A helical surface that mixes leucine, valine and alanine with long, charged side chains poses a double problem for a binder: it must cover the hydrocarbon without stranding the charges away from water. Such was the site on this DUF3572 domain-containing protein from Sphingomonadaceae, and the binder was a nanobody.

Target sequence: MRPSVTNNDPSELALRALVWTLAEPERALRLLDVTGLTPSDLRARASDPAVLSATLAFLLAHEPDLIACADGLDVRPEDLARAHAALDGPTDTGDYA

Starting nanobody: EVQLVESGGGLVQAGGSLRLSCAASGSISEIFVVGWYRQAPGKQRVVVASIINSDDILYSNSVKGRFTISRDNAKNTVYLQMNSLKPEDTAVYYCWLIDLGFSQYWGQGTQVTVSS

Folding the sequences together gives this model.
């Protein structure tokens, strides 16, 4: 059985971004500082849309990390932005142009 | 305190296979994330495969369908089976883990070279 190969699954992409963020000690500490999450929170809730959305928001707020993450995951920065929008729910106002 | 020891790297022809192993020694609390990174010459380290919370397995797009990550929880050992190897898989492969105490551990790296 072959797993789905959708790189645009928002939760899967966000989880890859979380793993990437945790792999660099200084970045991991910044994530925890900004989000208020603890390591136990991440273990219990890593797949929780709120945790994944917060991770993407953290990256989107800091362009060098966003670009590095996209490069490390072999996706575009806008793919990460779309995943964040999808995980925040259906509040697409169309303001982003 | 904790050391990760990789093995299984080497030189292989394109289309071939290698199996990397990473054994953890020392005292480790429960593992949160374990995985493999690779670093090709002149590039940044990138995630190849990871296991999160013992259940979620993630692969980079470039290795999906060719590489398989697995672990033996009793031995604190993680494996990377690499099939259908390509020259672009040439890199130093690093074992990496985060425990539940948020301590991070990296191996020394093992060279994988895939010739045409």

Residues are numbered sequentially along each chain, not by an antibody convention. All structures and binding outcomes were computed, and none was measured.

At the outset, the binder's three CDR loops covered a nonpolar stretch that included the target's Leu15, Val19, Leu22 and Leu42, flanked by Arg16 and Arg43. Framework Lys64 formed a salt bridge with the target's Glu12. Each design was made from, and compared with, the best one so far, called the parent.

With F32L and F102I in place, the binder was predicted to outbind the starting nanobody. In CDR1, Leu32 kept the target's Leu42 and Arg43 but gave up Leu22 and Ala46. In CDR3, Ile102 kept Leu32 and Pro39 of the target while releasing Leu22, Ala28 and Leu42. The two rings may have crowded this shared patch, although neither swap could be credited alone. Both were carried forward.

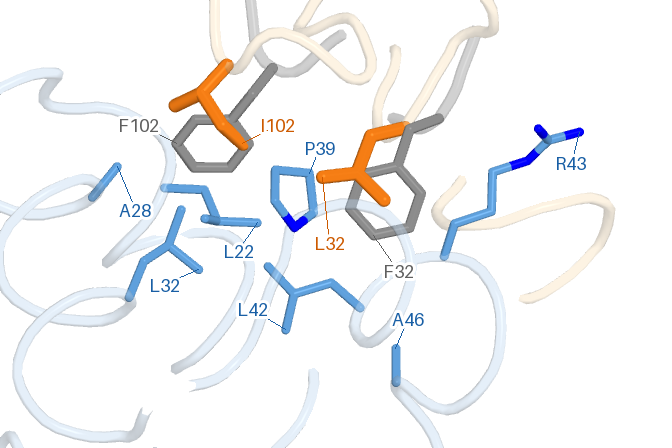
F32L and F102I near target Leu22, Leu32, Pro39, Leu42 and Arg43, with old side chains gray, new ones orange and target residues blue. The close-ups each come from a single predicted structure, whose polar contacts are dashed; some don't hold up in repeat predictions, and the text doesn't count them.

Carrying E30D, N53L and L58D, the next design was expected to bind far worse than the parent. Previously, Glu30 had paired with the target's Arg43, Asn53 had rested against that arginine, and Leu58 had covered target Leu15 and Arg16. The new binder could not be placed reliably, so the cause remained unknown, and the swaps were dropped.

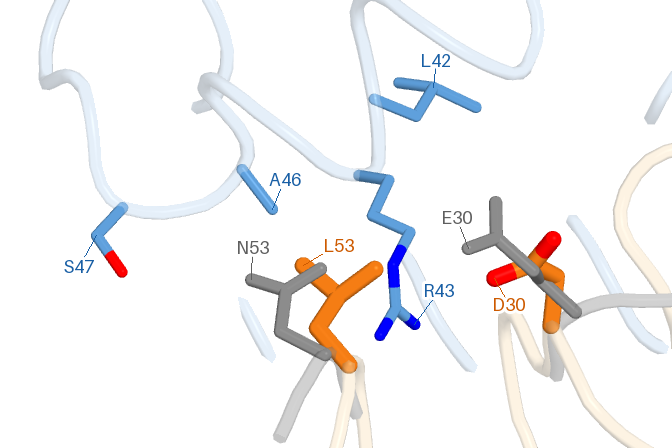
E30D and N53L with target Leu42, Arg43, Ala46 and Ser47.

With L58F alone, predicted engagement of the target was poorer than the parent's. This CDR2 side chain still met the target's Arg16 but exchanged Leu15 for Val19. A flat ring perhaps followed the helix surface less well than a branched chain, and leucine stayed.

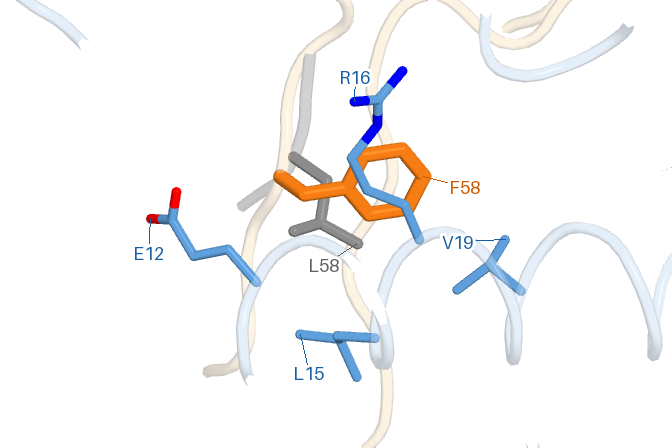
L58F with target Glu12, Leu15, Arg16 and Val19.

With N53G in CDR2, the modelled binder appeared to outbind the parent. Asparagine had leaned on the target's Arg43, whereas glycine only grazed it. The backbone of binder Ile31 now hydrogen-bonded to that arginine and Leu58 reached target Val19, although Tyr37 left target Ala23. Removing the side chain may have let the loops settle around the arginine. This design became the parent.

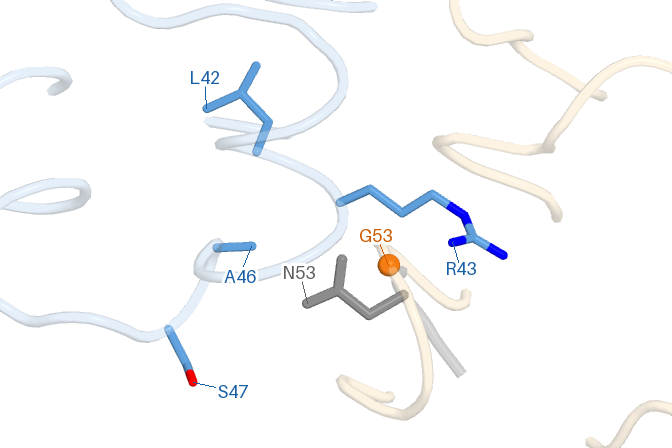
N53G with target Leu42, Arg43, Ala46 and Ser47.

Carrying D56Y and L58I, the binder was predicted to bind much like the parent. Tyr56 lay against the target's Ser47, where aspartate had met Leu15, and Ile58 preserved leucine's contacts with target Leu15, Arg16 and Val19. Isoleucine thus looked a plausible substitute, though the two swaps could have offset each other. Neither was kept.

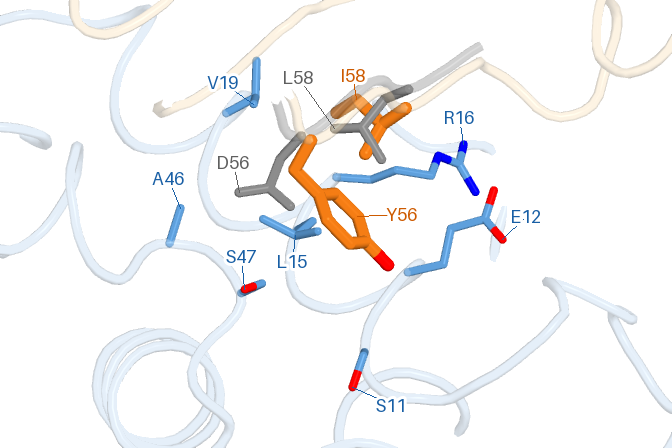
D56Y and L58I with target Leu15, Arg16, Val19 and Ser47.

With E30Q, G53E and Q104L, computed engagement fell far below the parent's. Neutral Gln30 lost the salt bridge to the target's Arg43, and Glu53 pressed against that arginine without replacing the bridge. In CDR3, Leu104 met target Pro25, where glutamine had brushed Ala23. Binder Ile52 also lost target Leu18 and Ala46, suggesting that renewed bulk at 53 had disturbed CDR2, but the swaps were discarded without being separated.

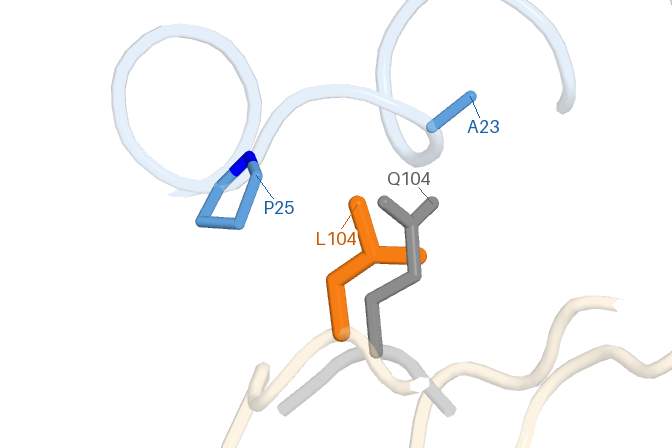
Q104L with target Ala23 and Pro25.

With S103R in CDR3, the binder was predicted to match the parent. Neither serine nor arginine held a lasting contact with the target, so the added charge presumably stayed in water. Serine was retained.

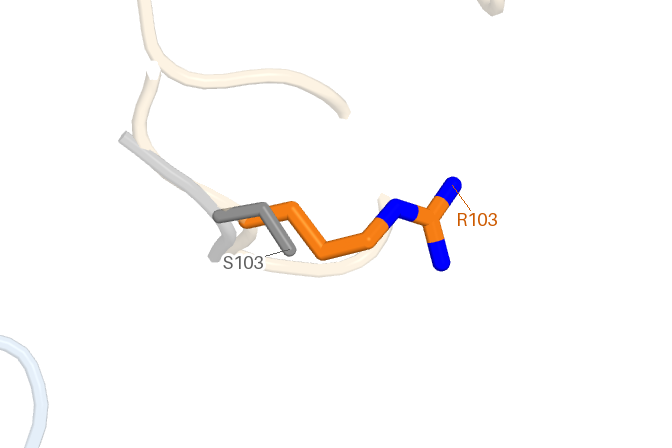
S103R, with no target residue near enough to draw.

Carrying Q104N, the design was expected to bind better than the parent. Glutamine had skimmed the target's Ala23, and the amide shorter by a methylene skimmed Leu22, Ala23 and Pro25. Such light contacts did not explain the gain, but Asn104 passed into the new parent.

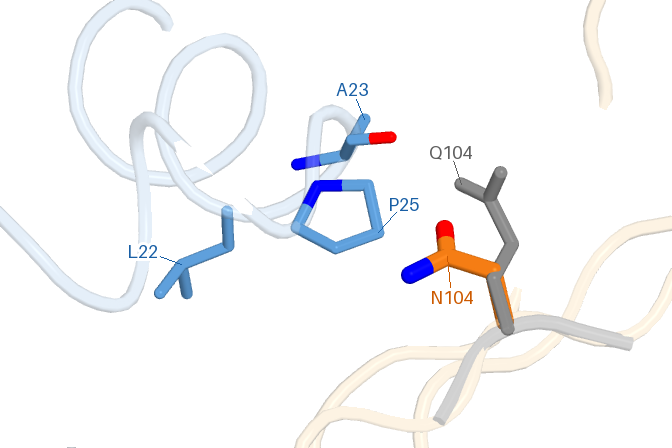
Q104N with target Leu22, Ala23 and Pro25.

With S29A in CDR1, the target was engaged about as well as by the parent, according to the calculation. Neither residue made persistent contact, so the hydroxyl seemed to matter little. The parent was unchanged.

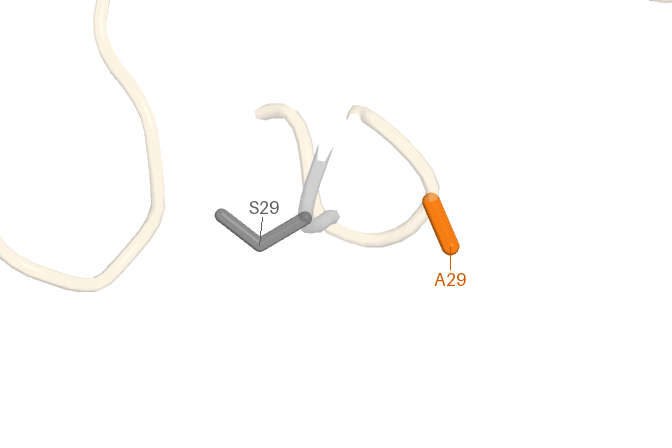
S29A, with no target residue within drawing range.

With L32F, I52D and S54K in place, the binder was predicted to underperform the parent by a wide margin. Phe32 touched the same target residues as leucine now did (Leu22, Leu42 and Arg43), and Lys54 brushed Arg43, as serine had, along with Ala44. Asp52, however, abandoned isoleucine's hold on target Leu15, Leu18, Val19 and Ala46, and the Glu30 salt bridge was among other losses. A carboxylate facing hydrocarbon was the likeliest culprit, though it was not tested alone. All three swaps were set aside.

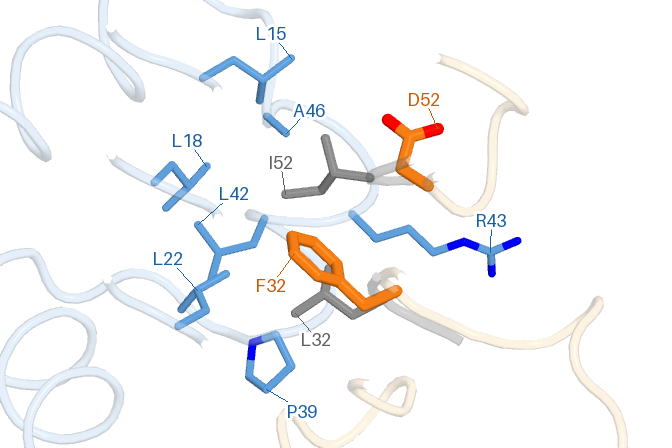
L32F and I52D with target Leu15, Leu18, Leu22, Leu42, Arg43 and Ala46.

Carrying W96V in CDR3, the binder had weaker predicted binding than the parent. The indole had spanned the target's Val19 and Ala23, and valine was apparently too short to reach them. Other CDR3 residues found new partners, Ile98 taking up target Ala23, but Glu30 and Leu100 both lost target Arg43. Tryptophan remained.

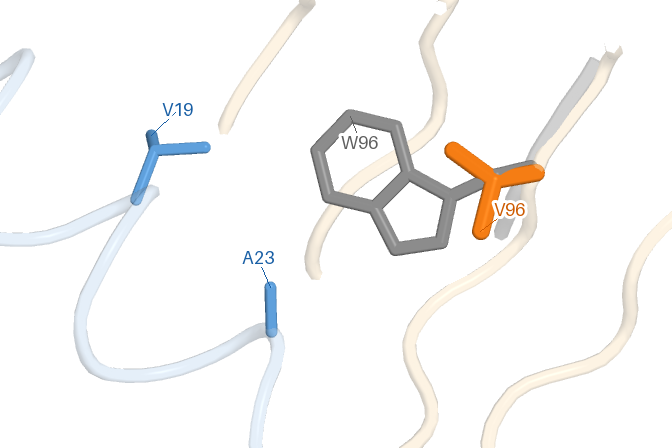
W96V with target Val19 and Ala23.

With V33T in CDR1, modelled engagement was worse than the parent's. Both side chains lay only lightly against the target's Val19 and Leu22, so the contacts offered no explanation. Replacing a methyl with a hydroxyl may have been costly in these nonpolar surroundings, and valine was kept.

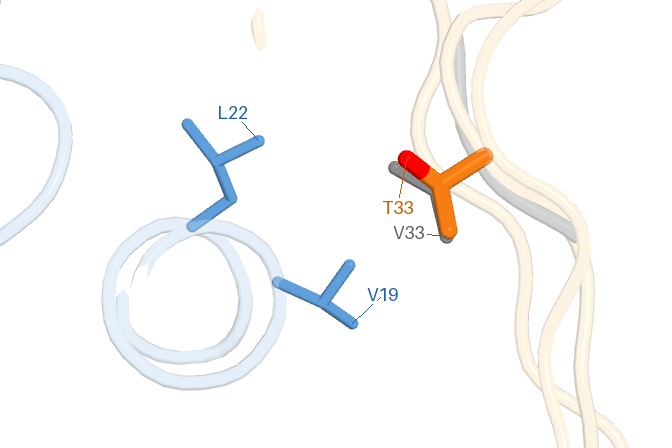
V33T with target Val19 and Leu22.

With L58H in place, the computed design appeared to fall far short of the parent. Leucine had bridged the target's Leu15, Arg16 and Val19, but histidine retained only Arg16, and the binder's Leu32 slipped off target Leu22. Like phenylalanine, this ring missed Leu15, and its polarity probably suited the patch still less. The swap was rejected.

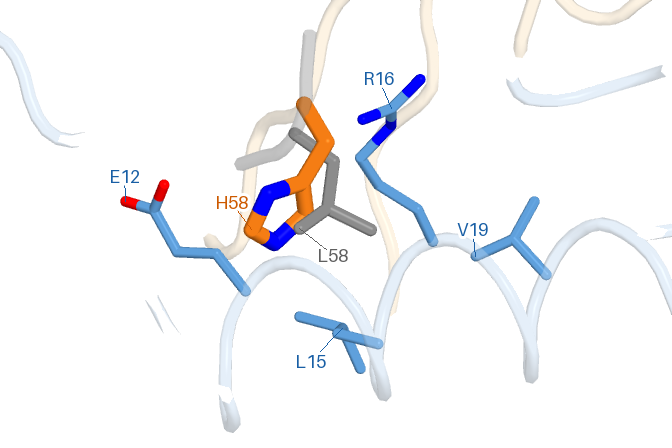
L58H with target Leu15, Arg16 and Val19.

Carrying I102R, the binder was expected to bind far worse than the parent. Arginine kept isoleucine's contacts with the target's Leu32 and Pro39 and added Leu29, while binder Leu32 lost target Leu22 and Ile52 lost Leu18. A long, charged side chain among leucines plausibly paid for shedding water and unsettled the fit elsewhere. Isoleucine stayed.

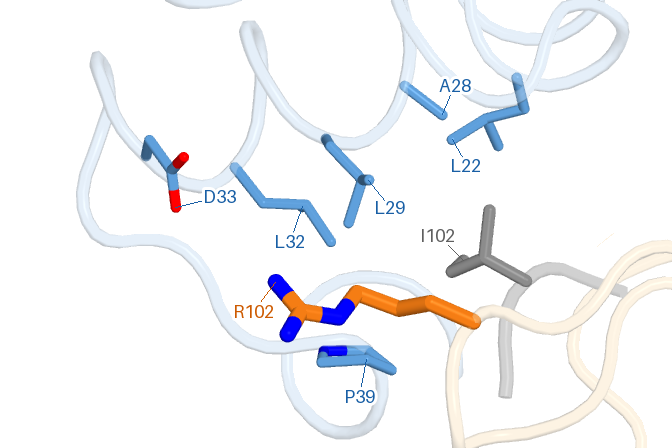
I102R with target Leu22, Leu29, Leu32 and Pro39.

With Y59F and I98T, predicted engagement was much poorer than the parent's. In CDR2, tyrosine had grazed the target's Glu12 and Arg16, and phenylalanine grazed only Arg16. In CDR3, the smaller, polar Thr98 loosened isoleucine's contact with target Leu22, and the Glu30 salt bridge also disappeared. Either swap could have been responsible, and neither was adopted.

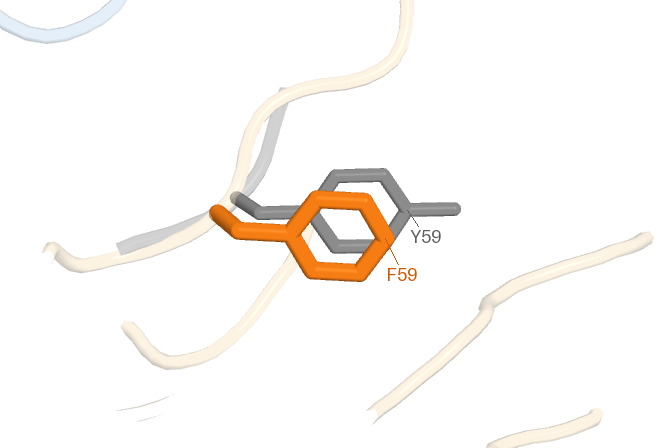
Y59F, with no target residue close enough to show.

With I31V, D56N and I57K in place, the binder was predicted to outbind the parent. Val31 hydrogen-bonded to the target's Arg43 through its backbone, as Ile31 had in an earlier model, and the backbone of Ser29 joined it. Asn56 kept aspartate's contact with target Leu15, and position 57 stayed clear of the target. The gain came despite Glu30 losing its salt bridge, Trp96 leaving target Ala23, and framework Arg71 approaching the like charge of Arg43. A neutral amide beside leucine may have helped, as may the backbone bonding, but the swaps were tested, and carried forward, only together.

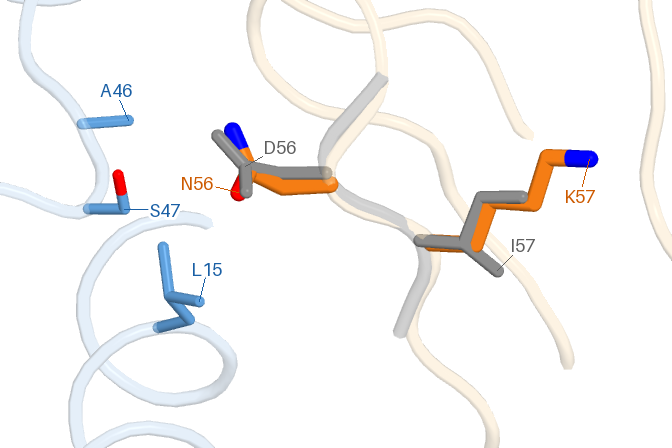
D56N and I57K with target Leu15, Ala46 and Ser47.

Carrying I102W, the design had far weaker predicted binding than the parent. Beyond isoleucine's partners, the target's Leu32 and Pro39, the indole reached Leu22, Ala28 and Leu42, just as the original phenylalanine had. Binder Trp96 regained target Ala23, but Asn56 lost Leu15. Bulk here may have wedged the binder out of position, and the swap was discarded.

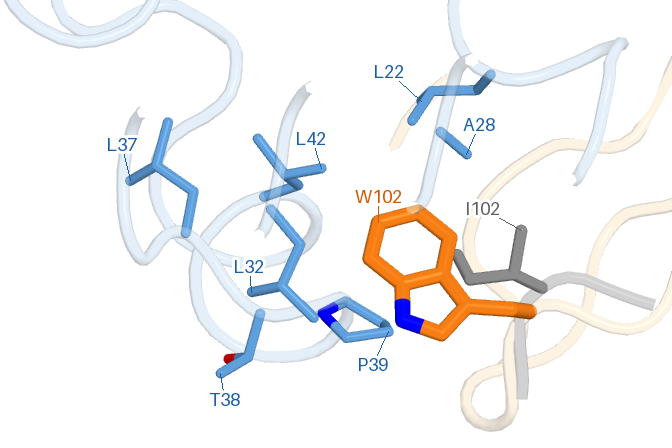
I102W with target Leu22, Ala28, Leu32, Pro39 and Leu42.

The best design therefore combined I31V, F32L, N53G, D56N, I57K, F102I and Q104N. It was predicted to bind far better than the starting nanobody, with a confidently modelled interface.

Final nanobody: EVQLVESGGGLVQAGGSLRLSCAASGSISEVLVVGWYRQAPGKQRVVVASIIGSDNKLYSNSVKGRFTISRDNAKNTVYLQMNSLKPEDTAVYYCWLIDLGISNYWGQGTQVTVSS

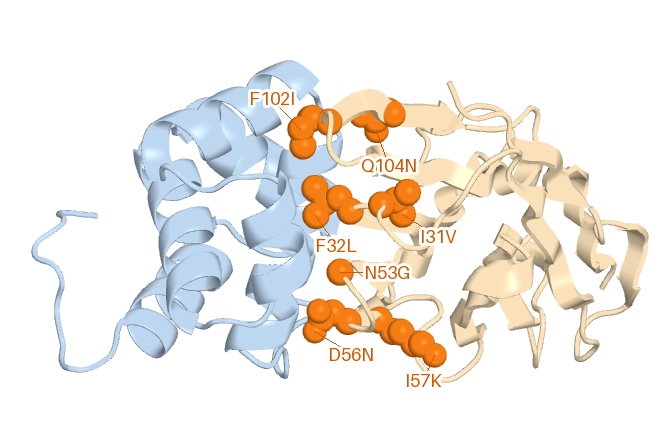
The final complex, with the target pale blue, the binder pale orange and side chains that differ from the start as orange spheres.

Overall, the predictions favored branched aliphatic side chains over the target's nonpolar surface: the binder's Leu32 against Leu22 and Leu42, Ile52 against Leu18, Val19 and Ala46, Leu58 against Leu15, Ile98 against Leu22, and Leu100 and Ile102 around Pro39. Evidence from single swaps was clearest at 58 and 102, and also supported the large ring of Trp96 over target Val19, nonpolar valine at 33 and the short amide at 104. Around the target's Arg43, the models favored glycine at binder position 53 and backbone hydrogen bonds from CDR1, while the Glu30 salt bridge appeared dispensable. Lys64 still paired with the target's Glu12.

The predictions counted against rings at binder position 58, long or bulky side chains at 102, shrinking 96 and adding polarity at 33. Less certainly, because the swaps came in groups, they disfavored charge at 52 and a small polar residue at 98. A close fit appeared to matter more to this surface than a wide reach.